Improving a modelled antibody against a Variovorax Tir chaperone

The target is the Tir chaperone protein (CesT) from Variovorax, and the sequence shown may be one domain of it. CesT-type chaperones help bacteria handle proteins destined for secretion.

Target sequence: MSEARSPWREQFIDLALELRRQAGKPAASFQDAPDAPIGMKFHLDGVLFQVTHLDGTGTAADRFLLRCHFGPMPADQMDDALEQALSLNLGMARSGSGVLGIDESLDHLVYSCFVSLRGATHENISEALGDLARLAHEWRAAHAVTLH

The site combines an oily surface with a charged rim. Its helices supply L88, L90, M92, A128, L132 and L135, and its strands add L66, F70, Y111, C113 and V115. Around these lie acidic D80, E127, D131 and E138 and basic R94 and R134, while S95, S97 and G98 belong to a nearby loop.

The binder is an antibody Fv, a heavy-chain and a light-chain variable domain, each numbered sequentially from its first residue. Each chain has three binding loops, called CDRs.

Starting design: VH: DVQLQESGPSLVKPSQTLSLTCSVTGDSIDSRQLSWIRKFPGNRLEYMGYVLTGFFEVYNPSLKSRISITRDTSKNQYYLDLNSVTTEDTATYYCANIYDFYWGQGTLVTVSA VL: DIVLTQSPATLSVTPGNSVSLSCRASQSVSNYLHWYQQKSHESPRLLIKAASTLESGIPSRFSGSGSGTDFTLSINSVETEDFGMYFCQQKNFLRVTFGGGTKLEIK

Co-folded model of the target and the binder:
Amino acid sequence: MSEARSPWREQFIDLALELRRQAGKPAASFQDAPDAPIGMKFHLDGVLFQVTHLDGTGTAADRFLLRCHFGPMPADQMDDALEQALSLNLGMARSGSGVLGIDESLDHLVYSCFVSLRGATHENISEALGDLARLAHEWRAAHAVTLH
Amino acid sequence: DVQLQESGPSLVKPSQTLSLTCSVTGDSIDSRQLSWIRKFPGNRLEYMGYVLTGFFEVYNPSLKSRISITRDTSKNQYYLDLNSVTTEDTATYYCANIYDFYWGQGTLVTVSA
Amino acid sequence: DIVLTQSPATLSVTPGNSVSLSCRASQSVSNYLHWYQQKSHESPRLLIKAASTLESGIPSRFSGSGSGTDFTLSINSVETEDFGMYFCQQKNFLRVTFGGGTKLEIK
């Protein structure tokens, strides 16, 4: 019985499966745990993304967490990369946008934000992911030259 | 193809807010990047700010909190607001996508009493 | 943060001669340096992207070179339509700066 799933959780699942299909991944299913986080990882243009629908019963059920991995932290330019990220975070706090942080397991710079499910379609989400992937590549290029 | 067109007042009084519109055709604005750039009378170019809608809003620190870039998805338009203008803000204002190298034709704004 | 210094500020040339315009960055920008031409009452026109890649539709007399901090735009055999302003531009992720420009004018 799926009576415990919110309509938002179901919309997230439909979106995630379509993004997975577009990424060329085989069909999959999510755990039937309506109040637990569910999510998936995939690549677009060589950029790792993760989408997570947190607790589907709370006041944030109408949104999902998006993480975009810009790339590995540059060991020989760590201070510059950290300063840049902190400066951007301060600017983004004005608008309530996402945040830059480090994924400790991969040592990656990661952009995290909430994305509304209201009016979300796989078309407009895929386009946004493409733009984020372009930014990730630009960040990698700006630091990959120095990472040699 | 993408086309960018700036519009708004050509004359603004000091201490007022300068408000400009960038109309975008040929691509969806929902996931597009947009920048504002201005050219001063001495031919100096200044980068003002960048928006990736819903994700990044980054402004030139020299403009501090005077600048805001917003958008209206239903109209495919971006807006520039620059508060508390002075005669030093007289410039030609461009909207642009500097990743794909699209520039609008620019609009001259004069700030004078 | 990254300052681009263009020199000379003004360059006078007789058509048919060749010129080089300099853009120097205060820190390395790798090859993420672009060159624009801007004539009076026009929008900037991209000439060279990524230091040396000639944009489609730009005459082959234009070329770019350099990396890191020192970049050059070369115009072989200047033509009368080449007079105007030339700007370099860099992008370090979300930070964008422009050079002060070089005015190319008839001698």

Structures and outcomes alike in this text are computed, not measured.

In the starting model, F55 and F56 in the second heavy-chain loop covered much of the oily surface, with V58 beside them on the target's L88. Heavy-chain Y99, in the third loop, met the target's E138. From the light chain, F93 reached F70, L88, L135 and W139, and K91 formed a salt bridge with E138. Each design below was built on the best design so far and compared with it.

The first design carried two changes, heavy-chain V58L and light-chain N92R. Computed binding went down sharply, and the best design so far stayed as it was. V58, in the second heavy-chain loop, had rested on the target's L88, while N92, in the third light-chain loop, had made only slight contact with Q84 and A142. The new model gave no reliable placement for either replacement, so the contacts cannot say which change did the harm.

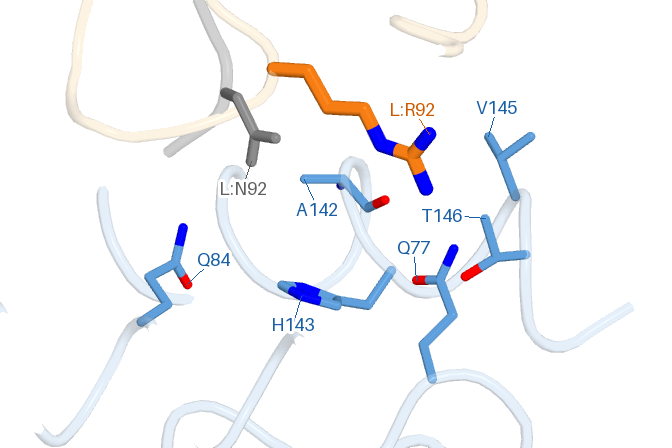
Light-chain N92R near the target's Q84 and A142 (blue), with the old side chain in gray and the new one in orange, laid onto the earlier pose. The close-ups each come from a single predicted structure, whose polar contacts are dashed; the text follows the consensus of the predictions, so the two can differ.

The next design combined heavy-chain L52A, light-chain Y32H and light-chain N92R. It was predicted to impair binding severely and was dropped. L52, in the second heavy-chain loop, had lain against the target's D131, and Y32, in the first light-chain loop, against A141. Again the binder could not be placed with confidence, which leaves the cause open.

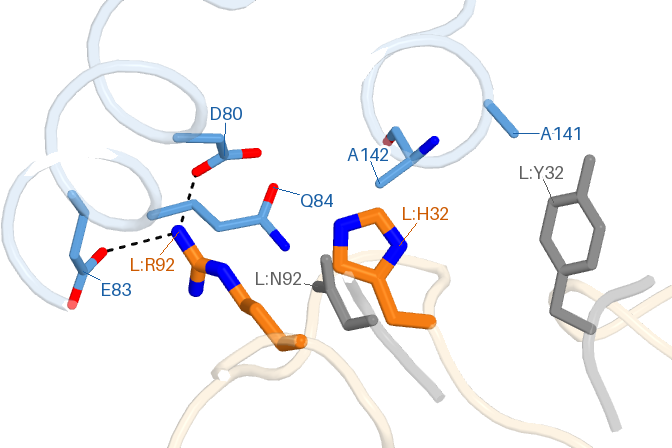
Light-chain N92R and Y32H beside the target's Q84, A141 and A142.

Heavy-chain E57I and light-chain Y32H came next. The result was a predicted gain, and both changes were carried forward. E57, in the second heavy-chain loop, had touched the target's S95; I57 kept that contact, and its backbone also hydrogen-bonded to S95 and S97. H32 touched A141 and A142 only lightly. Elsewhere, light-chain R95 gained a salt bridge with the target's D80. One plausible reason is that E57 had a charge with no opposite partner there, so an uncharged side chain cost little.

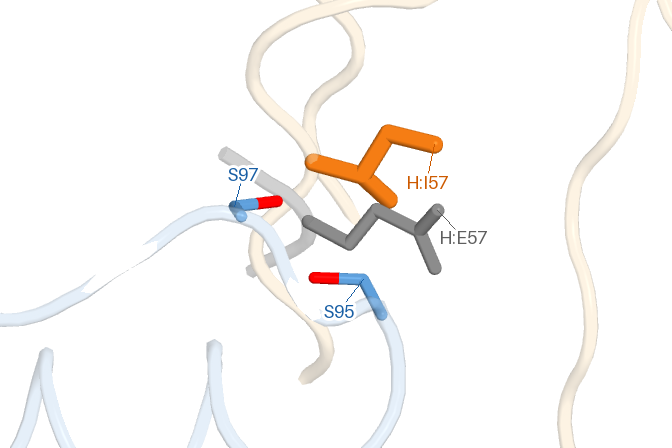
Heavy-chain E57I beside the target's S95 and S97.

Two prolines followed, heavy-chain L52P and Y99P. Computed binding went down, and neither was kept. P52 held on to the target's L135 but lost D131, which the neighboring T53 now touched instead. Y99 had packed against R134 and E138 and hydrogen-bonded to E138, whereas P99 had no lasting contact with the target. Losing the aromatic side chain at 99 probably hurt, although the two changes were not tested apart.

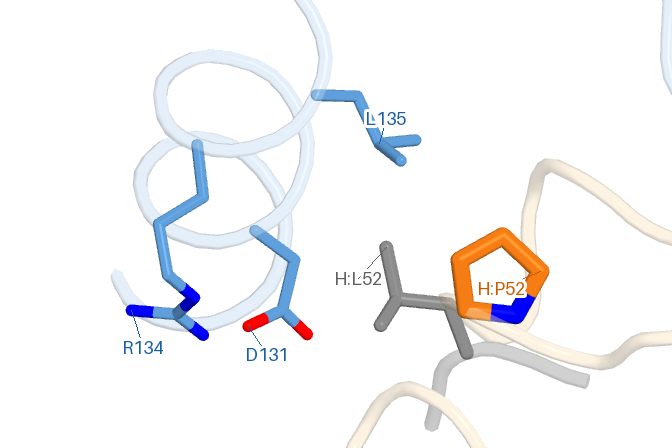
Heavy-chain L52P beside the target's D131, R134 and L135.

Four changes were then made together: heavy-chain V58L and Y99E, and light-chain N92P and L94P. A large predicted loss followed, so the best design so far was unchanged. Before this, V58 had packed on the target's G91 and M92, light-chain L94 on L88, and N92 had hydrogen-bonded to Q84 through both backbone and side chain. No dependable pose emerged for the new side chains. E99 would likely have brought a negative charge toward the target's acidic E138, but any of the four could be at fault.

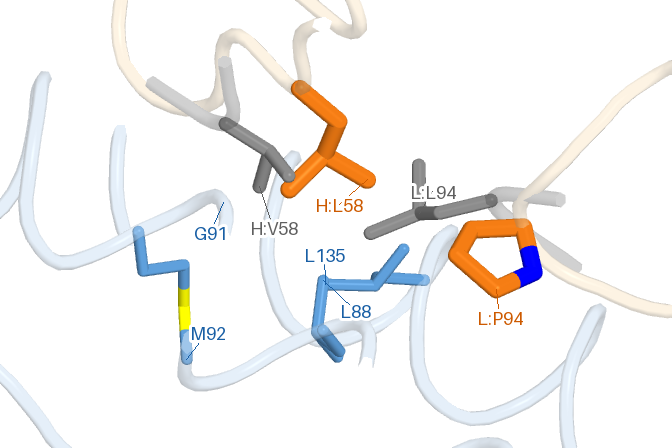
Heavy-chain V58L and light-chain L94P around the target's L88, G91, M92 and L135.

The following design had heavy-chain Q33E and L52A with light-chain R95L. It was predicted to impair binding, and nothing was carried forward. E33, in the first heavy-chain loop, formed a salt bridge with the target's R134 but also sat near the like-charged E138. A52 made weaker contact with D131 and L135 than leucine had. L95 packed on Q84 and L88 but could not keep arginine's salt bridge with D80, and that lost charge pairing may be part of the reason.

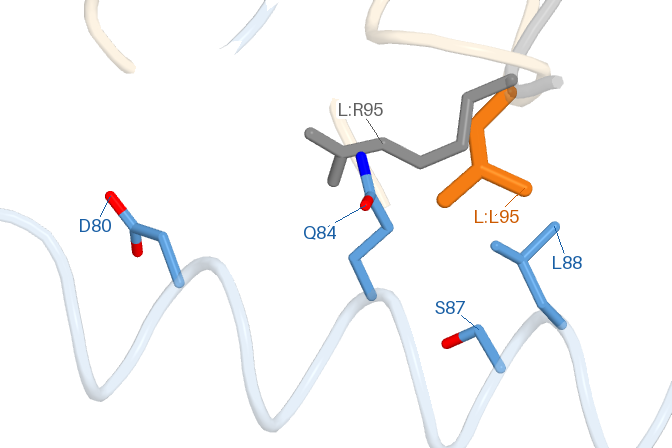
Light-chain R95L beside the target's D80, Q84, S87 and L88.

Next, four positions in the second heavy-chain loop changed at once: L52K, F55Y, F56M and V58L. Computed binding dropped a long way, and the best design so far stood. F55 had been buried against the target's L66, C113, V115, A128 and L132, and F56 against M92, Y111, L132 and L135. The model offered no trustworthy position for the replacements. Tyrosine's polar hydroxyl may suit F55's oily surroundings poorly, but this set cannot isolate it.

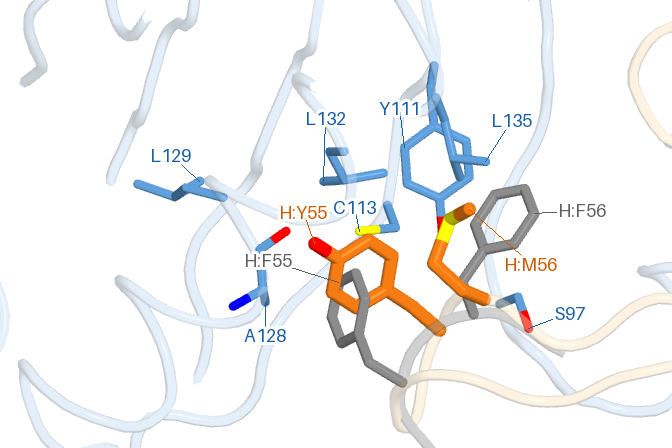
Heavy-chain F55Y and F56M near the target's Y111, C113, A128, L132 and L135, laid onto the earlier pose.

Two nearby light-chain positions were changed in the next design, N92R and R95L. This was predicted to improve binding, and both changes were carried forward. R92 formed a salt bridge with the target's D80 and a hydrogen bond to Q77, replacing N92's bonds to Q84. L95 gave up arginine's own bridge to D80 and packed on L88. The pair may have worked because the charge facing D80 was kept while an oily side chain met an oily residue. Some heavy-chain contacts, including that of Y99 with R134, were lost.

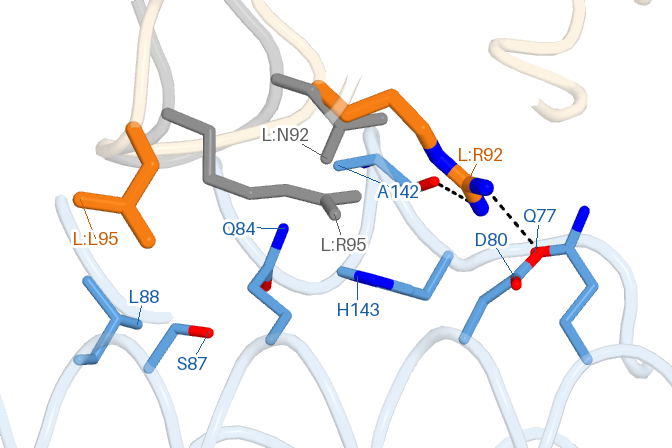
Light-chain N92R and R95L beside the target's Q77, D80, Q84 and L88.

Heavy-chain D30S, L52A and V58L were then combined. Computed binding went up, and all three changes joined the best design so far. S30, in the first loop, gave up a salt bridge with the target's R134. A52 packed on L135, as did the neighboring Y50, and L58 kept valine's contacts with L88, G91 and M92. A smaller residue at 52 may have let this stretch settle better on L135, but the three changes cannot be separated.

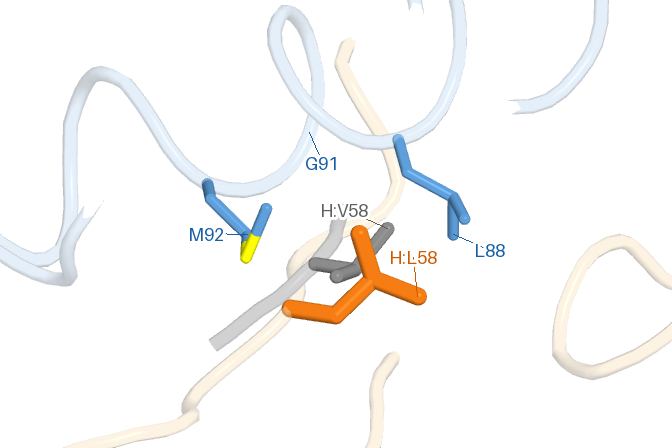
Heavy-chain V58L against the target's L88, G91 and M92.

Heavy-chain A52L and F56W made up the next design. The predicted loss was large, and both changes were discarded. W56 touched the same target residues as phenylalanine had: M92, Y111, L132 and L135. L52 moved from L135 to D131, Y50 lost L135, and the backbone of F55 lost its hydrogen bond to Y111. The added bulk may have disturbed the neighbors, though which change was responsible is unclear.

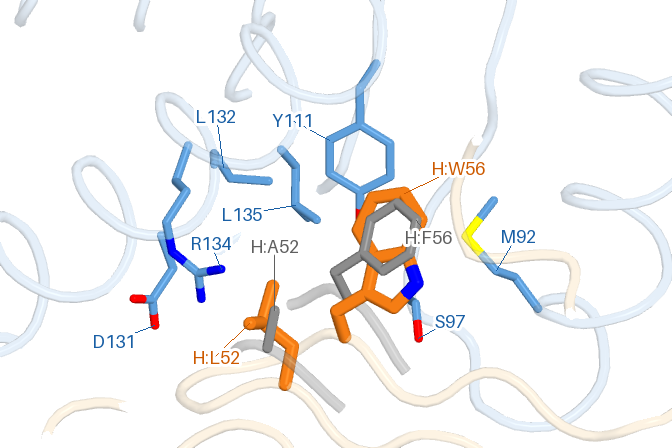
Heavy-chain F56W and A52L among the target's M92, Y111, D131, L132 and L135.

Heavy-chain Y59F and Y99F each removed one hydroxyl. Computed binding was essentially unchanged, so the best design so far was kept. F59 still packed on the target's R94 and S95 and kept its backbone-to-backbone hydrogen bond with G91. F99 stayed on E138 and added L135. Neither hydroxyl had been making a modelled hydrogen bond to the target, which probably explains why so little changed.

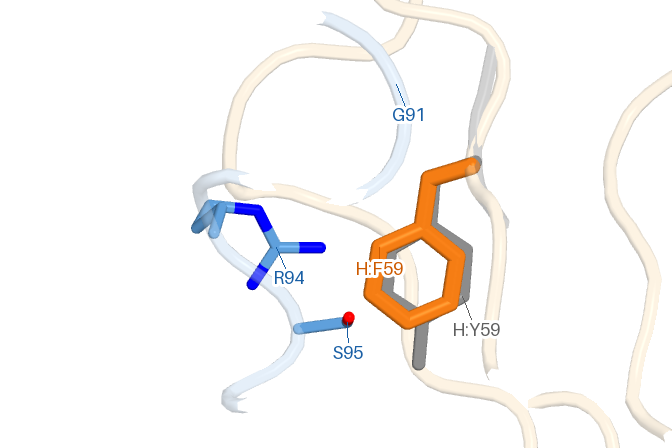
Heavy-chain Y59F beside the target's G91, R94 and S95.

The design after that paired heavy-chain R32E with light-chain S30P. It was predicted to impair binding badly and was not kept. R32, in the first heavy-chain loop, had packed on the target's E127 and formed a salt bridge with D131. E32 instead placed a negative charge near D131, despite a new salt bridge with R134. That repulsion is the likeliest reason, since light-chain position 30 had no lasting target contact before or after.

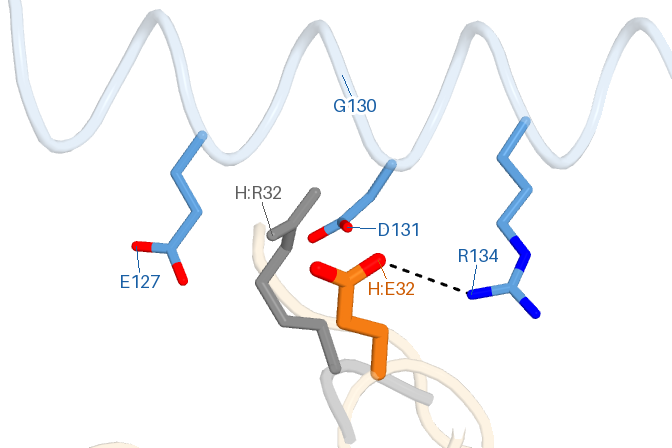
Heavy-chain R32E among the target's E127, D131 and R134.

Heavy-chain A52V and light-chain R92I were tried together. Computed binding went down, and the best design so far remained. V52 still packed on the target's L135, but Y50 no longer did. I92 moved onto A142 and lost the salt bridge with D80, which an uncharged side chain cannot make. That loss may have mattered, though the change at 52 could also have contributed.

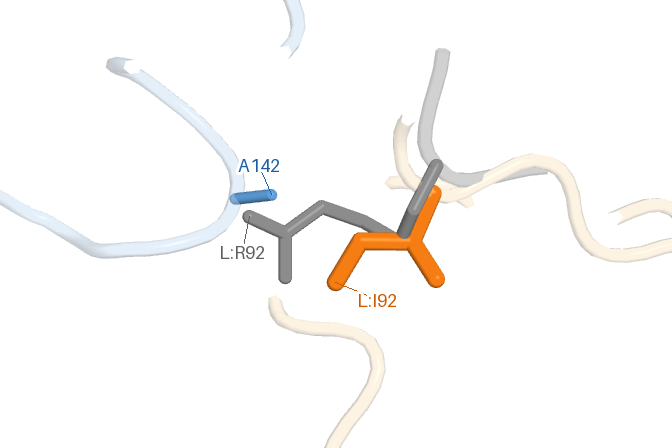
Light-chain R92I beside the target's A142, with the old binder laid onto the new pose.

The last design held four heavy-chain changes: Q33G, G54Q, I98L and D100N. A predicted gain followed, and all four were carried forward. G33 lost glutamine's contact with the target's R134, and N100 lost aspartate's salt bridge with the same residue. Q54 only grazed N124 and A128, and position 98 had no steady target contact either way. Framework residue T73 gained E127. These contacts do not explain the improvement.

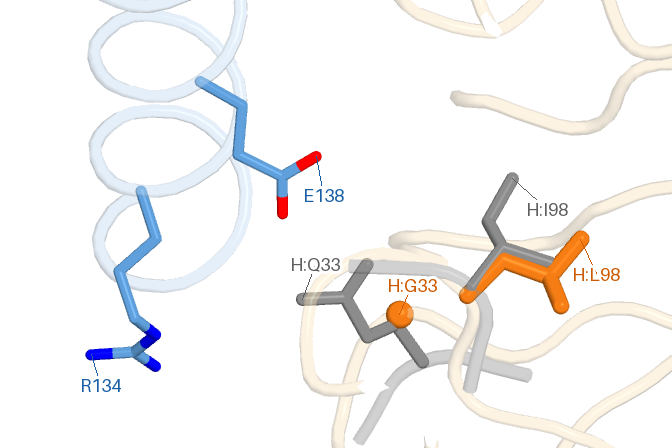
Heavy-chain Q33G and I98L near the target's R134 and E138.

That last design was the best overall, with computed binding far above that of the starting design.

Final design: VH: DVQLQESGPSLVKPSQTLSLTCSVTGDSISSRGLSWIRKFPGNRLEYMGYVATQFFILYNPSLKSRISITRDTSKNQYYLDLNSVTTEDTATYYCANLYNFYWGQGTLVTVSA VL: DIVLTQSPATLSVTPGNSVSLSCRASQSVSNHLHWYQQKSHESPRLLIKAASTLESGIPSRFSGSGSGTDFTLSINSVETEDFGMYFCQQKRFLLVTFGGGTKLEIK

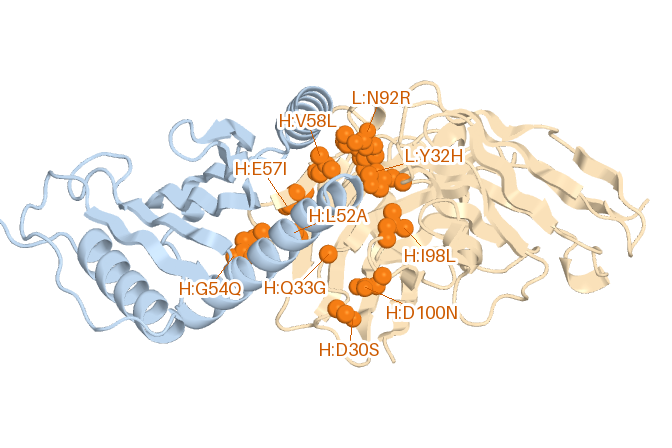
The whole final complex, with the target in pale blue, the binder in pale orange and the side chains that differ from the start as orange spheres.

The predictions favor a binder that fills the target's oily surface and matches its charged rim. In the second heavy-chain loop, F55 and F56 carry the center; every set that altered them lost heavily, but always alongside other changes. Position 57 suits an uncharged isoleucine. Position 58 accepts leucine, although leucine also appeared in three failed sets. At 52, alanine belongs to the best design, and going back to leucine or on to valine coincided with losses; yet alanine also appeared in two earlier failures, so its value depends on its surroundings.

At the rim, heavy-chain R32 suits the target's E127 and D131, and a negative charge there is best avoided. Heavy-chain 99 favors an aromatic ring, with or without its hydroxyl; proline and glutamate appeared only in losing sets. On the light chain, the favored pairing is arginine at 92 facing D80 and leucine at 95 against L88. Arginine at 92 failed twice while R95 was still present, so the two are best considered together. F93 was never changed, but its broad oily contacts make it worth keeping. Finally, salt bridges to the target's R134 seem dispensable: two were given up in designs that improved, though other changes came with them.